Changes to a nanobody designed against a Flavobacteriales NifU C-terminal domain-containing protein

The target was the NIF system FeS cluster assembly NifU C-terminal domain-containing protein from unclassified Flavobacteriales, possibly a single domain of it.

Target sequence: MNDSQLLNRINQGLDEVRPYLAKDGGDVTLIKITSDYVVHVRFEGACKTCDVNQMTLKLGIQESVQKFAPEIKSVETIN

Starting nanobody, numbered sequentially along the chain: DVQLVESGGGSVQAGGSLRLSCAASGKSISDYAMGWFRQAPGKEREGVAAGDEKFGVRYYADSVKGRFTVSLDNAENTVYLQMNSLKPEDTALYYCAATSEHYMEPFVAEDYDYWGQGTQVTVSS

Predicted structure:
Amino acid sequence: MNDSQLLNRINQGLDEVRPYLAKDGGDVTLIKITSDYVVHVRFEGACKTCDVNQMTLKLGIQESVQKFAPEIKSVETIN
Amino acid sequence: DVQLVESGGGSVQAGGSLRLSCAASGKSISDYAMGWFRQAPGKEREGVAAGDEKFGVRYYADSVKGRFTVSLDNAENTVYLQMNSLKPEDTALYYCAATSEHYMEPFVAEDYDYWGQGTQVTVSS
């Protein structure tokens, strides 16, 4: 396996959670991946400042991404 | 820290070709996402091409697609920009840049931490 498929697998994990974010008027954007395998995302729309527990969302996104891309250490958010 | 030195600039007639080099030292280019930017007089600096060996991806600005090719040579620790079918509007100071983070939008100059001093490309009509 090579790293060219890693980006596709990360995006699969993000795509699985997007319907849940969309229900609240939100979305998530992949911003960068660090060399030590930390994925950085930005919440969009209502998810930026909504009452939804952002830590719970972040951990759910992380679990989904790691399901498809177990190499990923964590998912972190950028404002 | 990585140090970057561009070379290969010069003057050429429209339709000609040049190959720019960006020699890196201090660290391996395999640890970085590499970008080429340019700045013409009176204009803002703009991204031209970028390459990322870790993900095997290449990016090009619309204005250079099909004419410019970025390549990375890990053995020589050097990044190249092959510029073909050059036009007068390609005249600019060309910079090589590096970042240790792999951004999905690779043409944001503020995301690059290390920069060369630039090499001038002049294309006459």

All structures and effects described here are computed predictions, and none was measured in an experiment.

The first variant, E101T in CDR3, had an estimated affinity far below that of the starting design, which served as the reference. E101 had formed a salt bridge with target K32 and lain against K32 and T34, whereas the variant could not be placed reliably. Threonine is shorter and uncharged, so the loss of the charge pair was a likely cause.

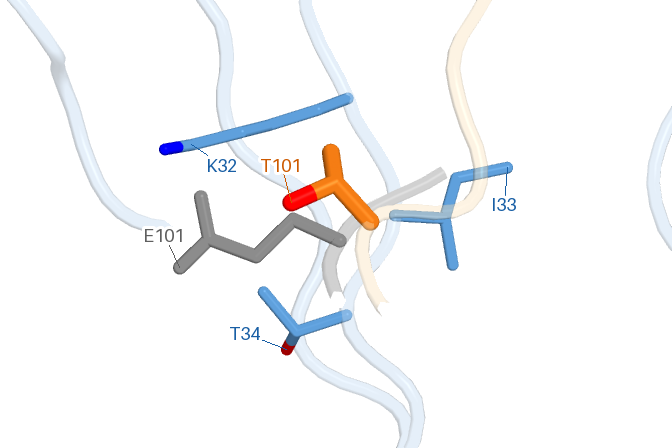
E101T beside target K32, I33 and T34, with the old side chain in gray, the new one in orange and target residues in blue. In every panel, a dashed line is a polar contact in that particular model; only those that persist from model to model count as bonds in the text.

The model suggested that S100N, also in CDR3, left affinity about where it was. Serine and asparagine both only grazed target S35, consistent with a peripheral position where one small polar residue could replace another. Binder F55 gained contact with target L7, but the reference was unchanged.

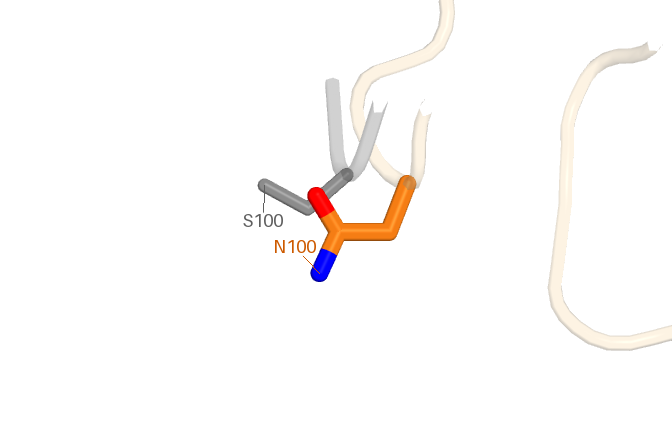
S100N, with no target residue near enough to be drawn.

Taken on its own, K54Q in CDR2 appeared to disfavor binding in the model. K54 had rested against target Y37, and the variant had no dependable binding position. Glutamine removed a positive charge and shortened the side chain, but the contacts did not establish whether either mattered.

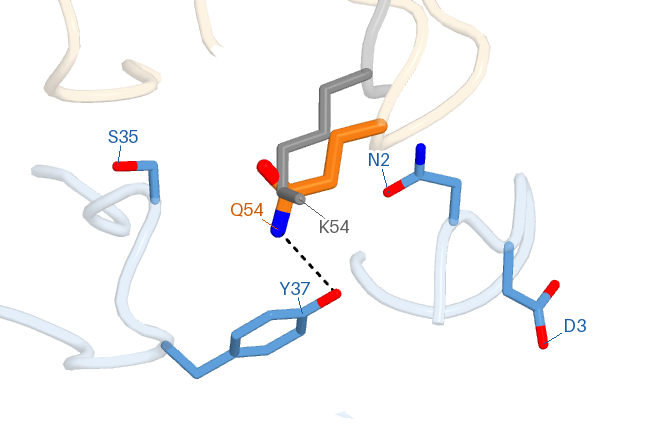
K54Q with target N2, D3, S35 and Y37.

The next variant combined F55L, S100N, E101M and Y103S; predicted affinity fell sharply relative to the reference. In CDR2, F55 had contacted target D3, L6 and I33, while Y103 in CDR3 had joined E101 against target K32. No reliable complex was obtained. Removing two aromatic rings and the salt bridge offered several possible causes, which could not be separated.

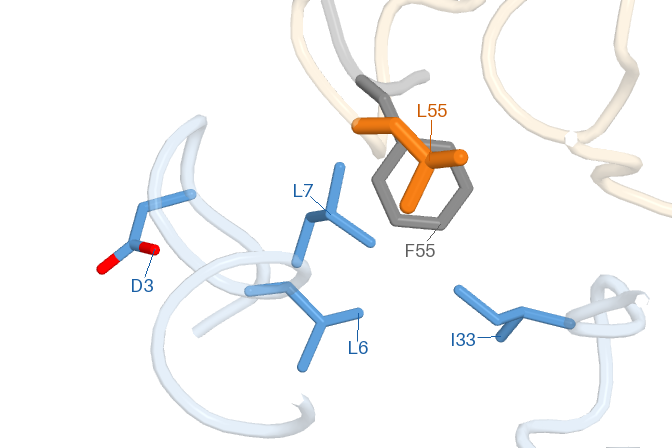
F55L with target D3, L6, L7 and I33.

The affinity of the M104A variant was estimated to be lower than that of the reference. This CDR3 methionine had reached target L7, L30, I31 and I33, a hydrophobic patch spanning helix and strand. Alanine kept the L30 contact and the backbone hydrogen bond to I31 but lost the rest. In this background, the tiny side chain probably gave up useful burial and offered nothing in exchange.

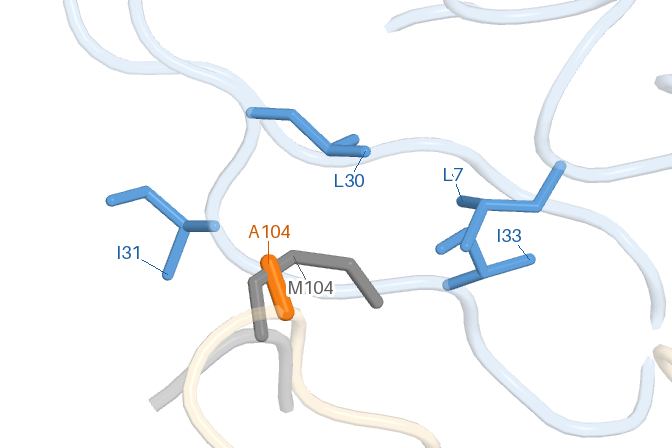
M104A with target L7, L30, I31 and I33.

The model suggested that S100D, E101I and Y103R together left affinity much lower than before, and it could not position the nanobody with confidence. Isoleucine could not form the salt bridge to target K32, and arginine put a like charge where tyrosine had met that lysine. Both plausibly contributed, although neither was isolated.

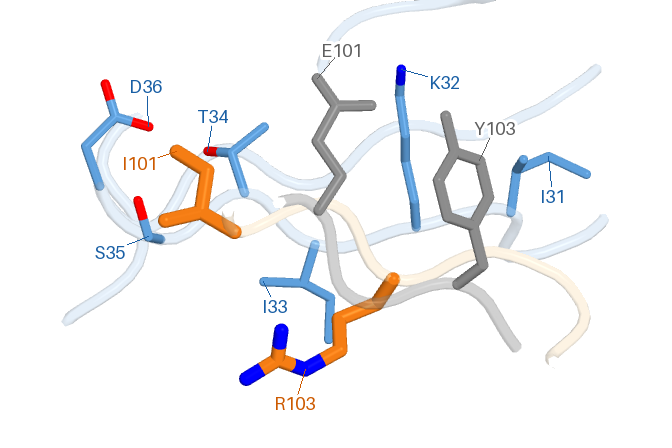
Y103R and E101I laid onto the earlier design's pose, with target I31, K32, I33, T34, S35 and D36.

Taken together, S100A, Y103R and M104L appeared to disfavor binding strongly in the prediction. The binding position was again uncertain, even though E101 was retained. Repulsion between R103 and target K32 was one possible explanation, and a poor fit of branched leucine in the space used by methionine was another.

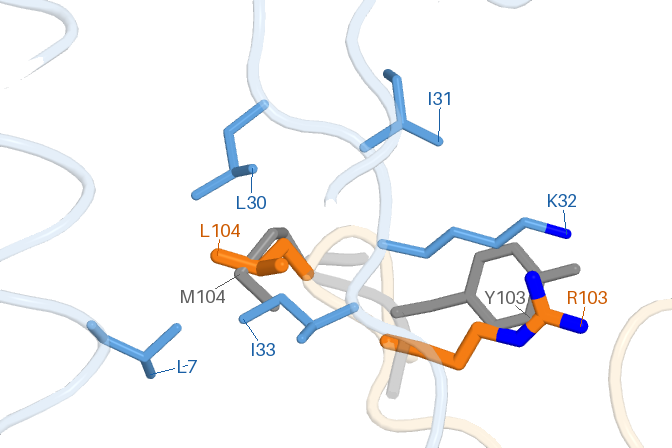
M104L and Y103R with target L7, L30, I31, K32 and I33.

Another variant carried K54L, F55Y, S100A and Y103I; computed affinity decreased greatly relative to the reference. The changes affected the residues facing target Y37, the L6 and I33 surface, and K32 all at once. With no trustworthy complex to inspect, the loss could not be traced to any one of them.

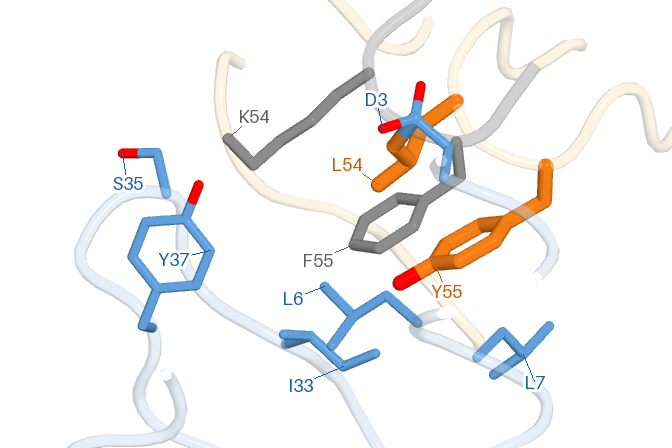
F55Y and K54L with target D3, L6, L7, I33, S35 and Y37.

The affinity of the H102Y variant was estimated to be higher than that of the reference. H102, in CDR3, had lain against target I33 and formed a backbone hydrogen bond with it. Tyrosine preserved both interactions and extended to target S35. Its larger ring probably covered the strand surface more fully without disturbing the backbone pairing. This variant became the reference.

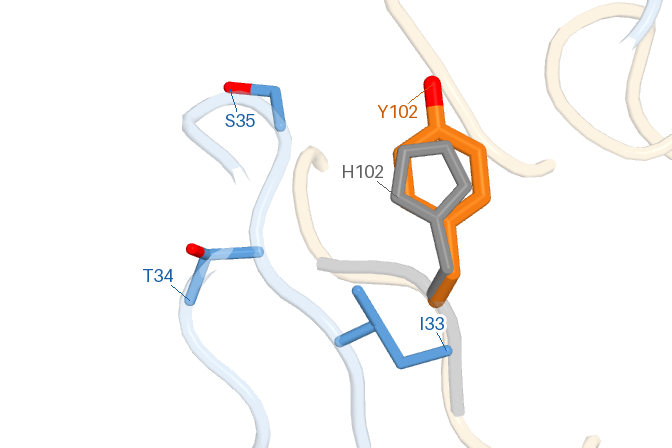
H102Y with target I33, T34 and S35.

The model suggested that K54R, S100D, Y102F and M104V in combination left affinity lower than before. R54 kept a backbone hydrogen bond that K54 had made to target D3 in the new reference, but lost its contact and hydrogen bond with Y37. It touched target M1 instead, as did binder F55. F102 traded target S35 for L7, V104 no longer reached L7 or I33, and position 100 remained marginal. The lost polar interaction and shorter side chain at 104 may both have counted.

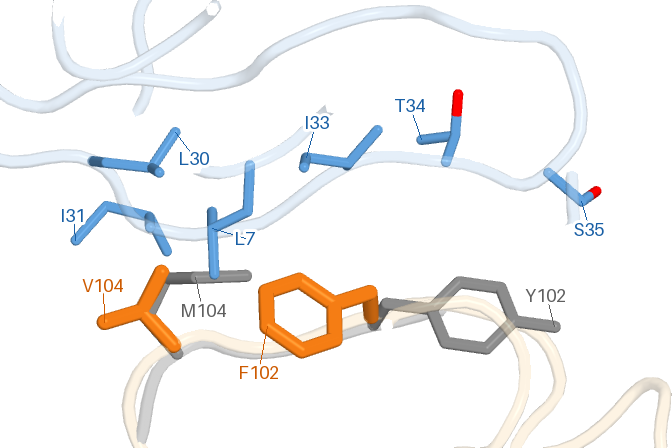
Y102F and M104V with target L7, L30, I31, I33, T34 and S35.

As a group, E53Q, S100T, E101Q and Y103D appeared to disfavor modelled binding by a wide margin, and no credible placement emerged. Binder E53 and S100 had only skirted target N2 and S35. The likelier causes were the neutralization of E101 and the removal of the Y103 ring from target I31 and K32. An aspartate at 103 did not rescue the combination, despite being opposite in charge to K32.

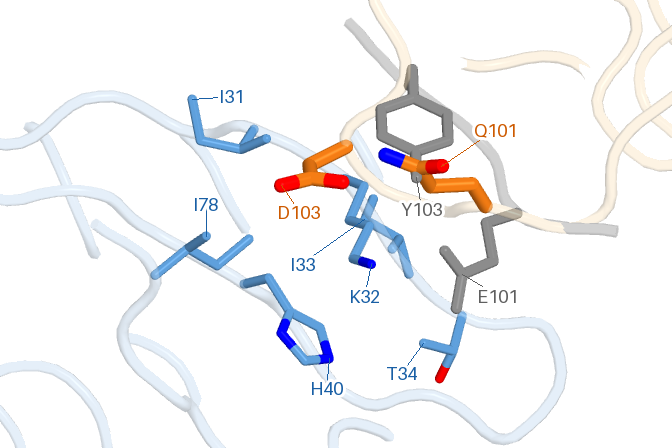
Y103D and E101Q laid onto the earlier design's pose, with target I31, K32, I33, T34, H40 and I78.

The following variant carried A33S in the binder's CDR1, along with E53W, F55Y and M104E; predicted affinity increased relative to the reference. Neither S33 nor W53 made steady contact with the target. Y55 added target D3 and L7 to the L6 and I33 contacts of F55, while binder K54 settled against D3 and Y102 shifted from S35 to L7. E104 retained only the L30 contact and the backbone bond to I31, much as alanine had. Aromatic coverage of target L7 may have offset the loss of methionine, but no change could be credited alone. All four were carried into the new reference.

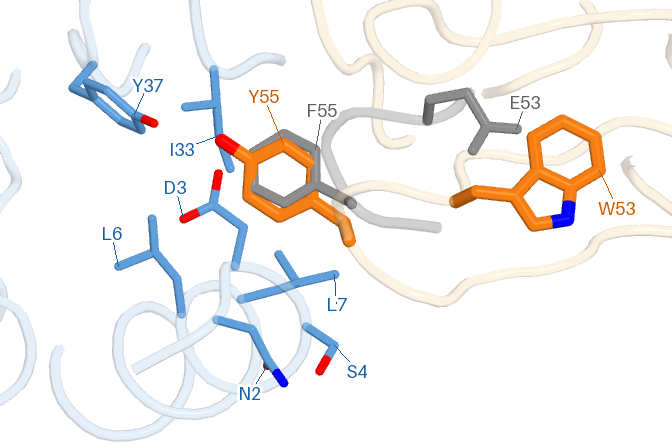
F55Y and E53W with target N2, D3, S4, L6, L7, I33 and Y37.

The affinity of the E104Y variant was estimated to be below that of this reference. Like glutamate, tyrosine contacted target L30 and bonded to the I31 backbone, so the contacts did not explain the decline. The added bulk recovered none of the hydrophobic contacts that had been lost with methionine.

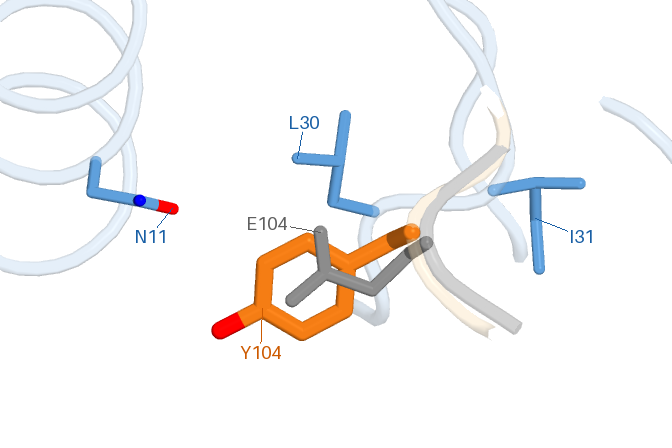
E104Y with target N11, L30 and I31.

The model suggested that Y55W, S100G and Y102M left affinity far lower than before, with the binding position unresolved. The two tyrosines had shared the surface formed by target L7 and I33. Tryptophan may have been too large there, methionine lacked a flat ring, and glycine could have loosened CDR3, but these possibilities were not distinguished.

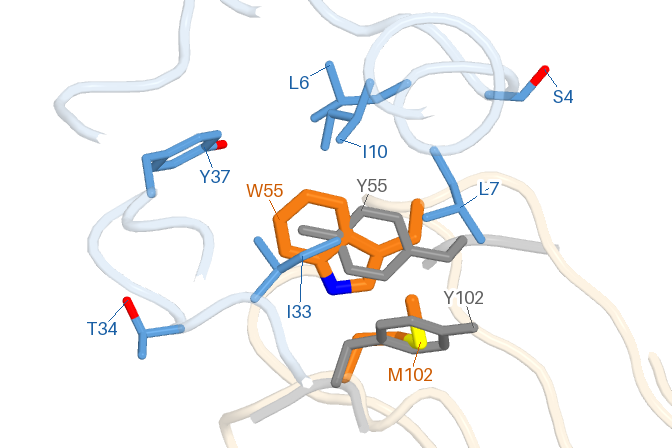
Y55W and Y102M with target S4, L6, L7, I10, I33, T34 and Y37.

Taken together, K54R, Y55F, S100D and Y102F appeared to disfavor binding in the calculation. Both phenylalanines kept the hydrophobic contacts of the tyrosines, and D100 moved closer to target S35. However, F55 lost target D3, and R54 contacted M1 in place of the D3 contact and S4 backbone bond that K54 had in this reference. A weaker hold on the start of the target helix was a plausible explanation.

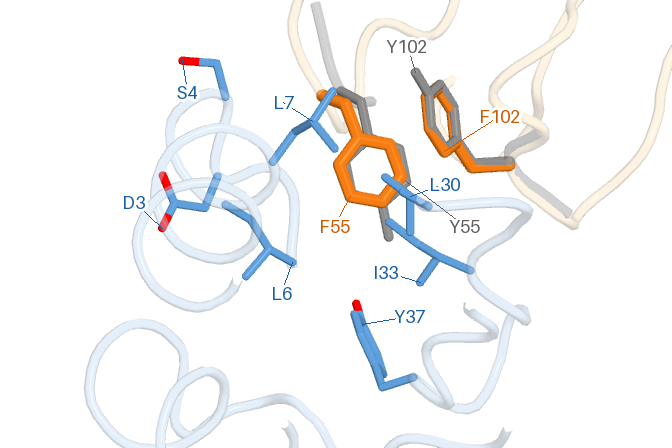
Y55F and Y102F with target D3, S4, L6, L7, L30, I33 and Y37.

A further variant combined K54R, Y55L, E101N and E104G; expected affinity dropped steeply relative to the reference. L55 kept target L6 and I33 but lost D3 and L7. R54, N101 and G104 only brushed the target, and their predecessors' backbone bonds and the K32 salt bridge were gone. The interface seemed to have loosened across both loops.

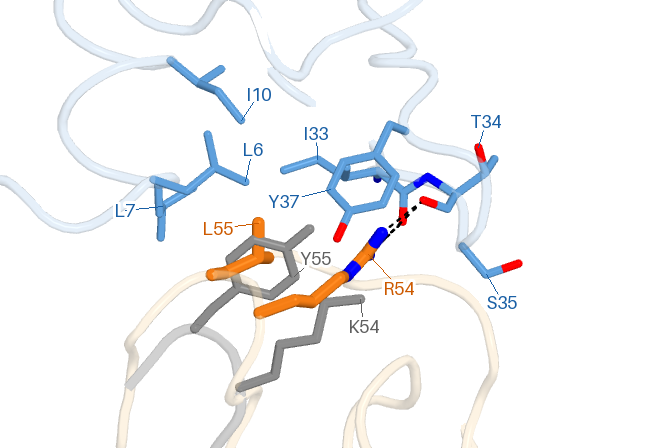
Y55L and K54R with target L6, L7, I10, I33, T34, S35 and Y37.

The affinity of the variant with K54G, E105Y and V108I was estimated to exceed that of the reference. G54 gave up the lysine's contact with target D3 and formed a backbone hydrogen bond to D3 rather than S4, while binder Y55 shifted from D3 to N2. Glycine's flexibility may have helped CDR2 fit the target's N-terminal loop. CDR3 positions 105 and 108 had no steady target contact before or after, although indirect effects remained possible. The three changes were adopted together as the reference.

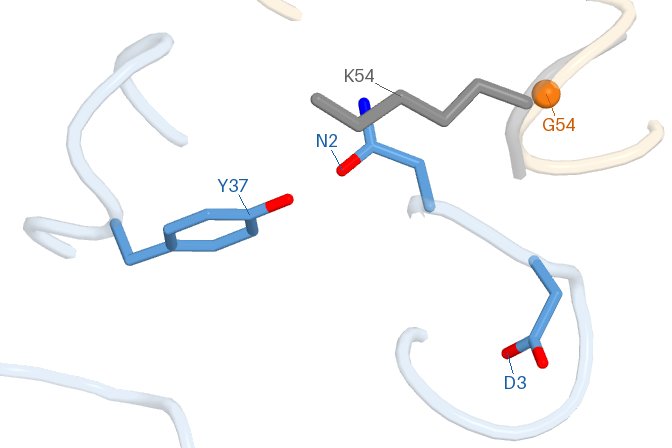
K54G with target N2, D3 and Y37.

The model suggested that the reversion Y102H left affinity much lower than before. Y102 had covered target L7 and I33 and bonded to the I33 backbone, whereas the histidine variant could not be placed with confidence. Histidine had been compatible with the starting complex, so the design may have come to depend on the larger, more hydrophobic ring, perhaps because position 104 no longer covered those residues.

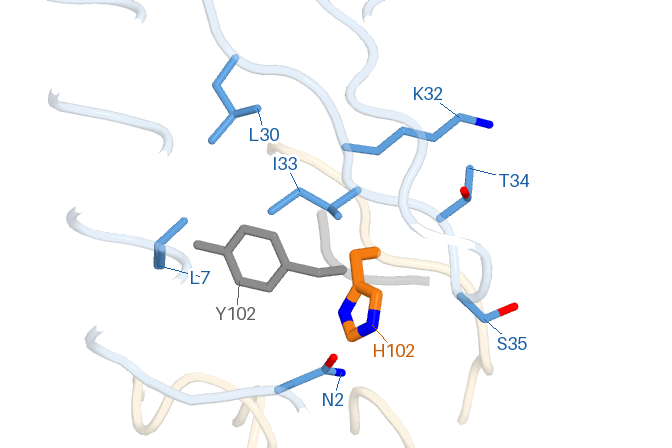
Y102H laid onto the earlier design's pose, with target N2, L7, L30, K32, I33, T34 and S35.

In combination, G54K, Y55F and Y102E appeared to disfavor predicted binding severely, and no reliable complex resulted. The first two restored starting residues in CDR2, while the third put a charge where tyrosine had covered target L7 and I33. The cost of burying glutamate against these nonpolar residues was a likely factor, though it was not tested alone.

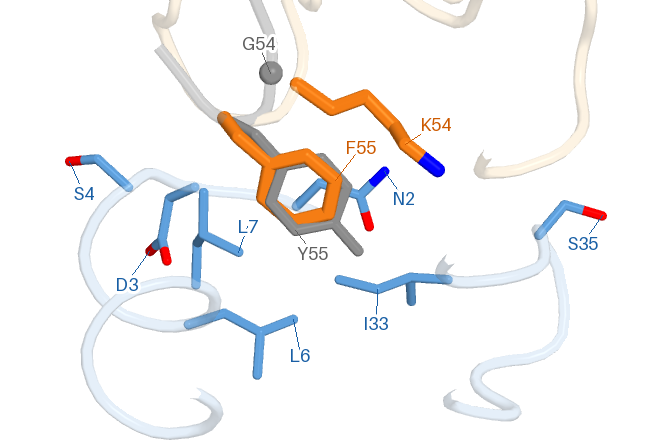
Y55F and G54K laid onto the earlier design's pose, with target N2, D3, S4, L6, L7, I33 and S35.

The best design overall carried A33S, E53W, K54G, F55Y, H102Y, M104E, E105Y and V108I. Its interface was modelled with confidence, and its predicted binding was far better than that of the starting nanobody.

Final sequence: DVQLVESGGGSVQAGGSLRLSCAASGKSISDYSMGWFRQAPGKEREGVAAGDWGYGVRYYADSVKGRFTVSLDNAENTVYLQMNSLKPEDTALYYCAATSEYYEYPFIAEDYDYWGQGTQVTVSS

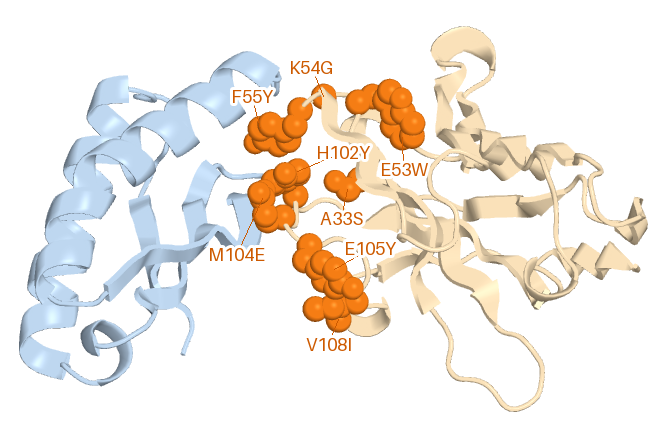
The final complex, with the target in pale blue, the binder in pale orange and side chains that differ from the start as orange spheres.

The predictions favored a CDR3 whose backbone paired with target I31 and I33 through positions 104 and 102, together with aromatic coverage of target L6, L7 and I33. Tyrosine at 102 was supported by single changes in both directions, and tyrosine at 55 only in combination. Target K32 was best met by an acidic E101 with the Y103 ring alongside. Every variant that replaced either fared far worse, although only the change at 101 was isolated. At 104, against target L30, methionine was preferred to alanine and glutamate to tyrosine, in different backgrounds. Glycine at 54 allowed a backbone bond to target D3, and position 100 contributed little direct contact. The predictions argued against removing the charge at 101 or shrinking the ring at 102 and, less certainly, against placing a positive charge beside target K32 or a charged residue at 102.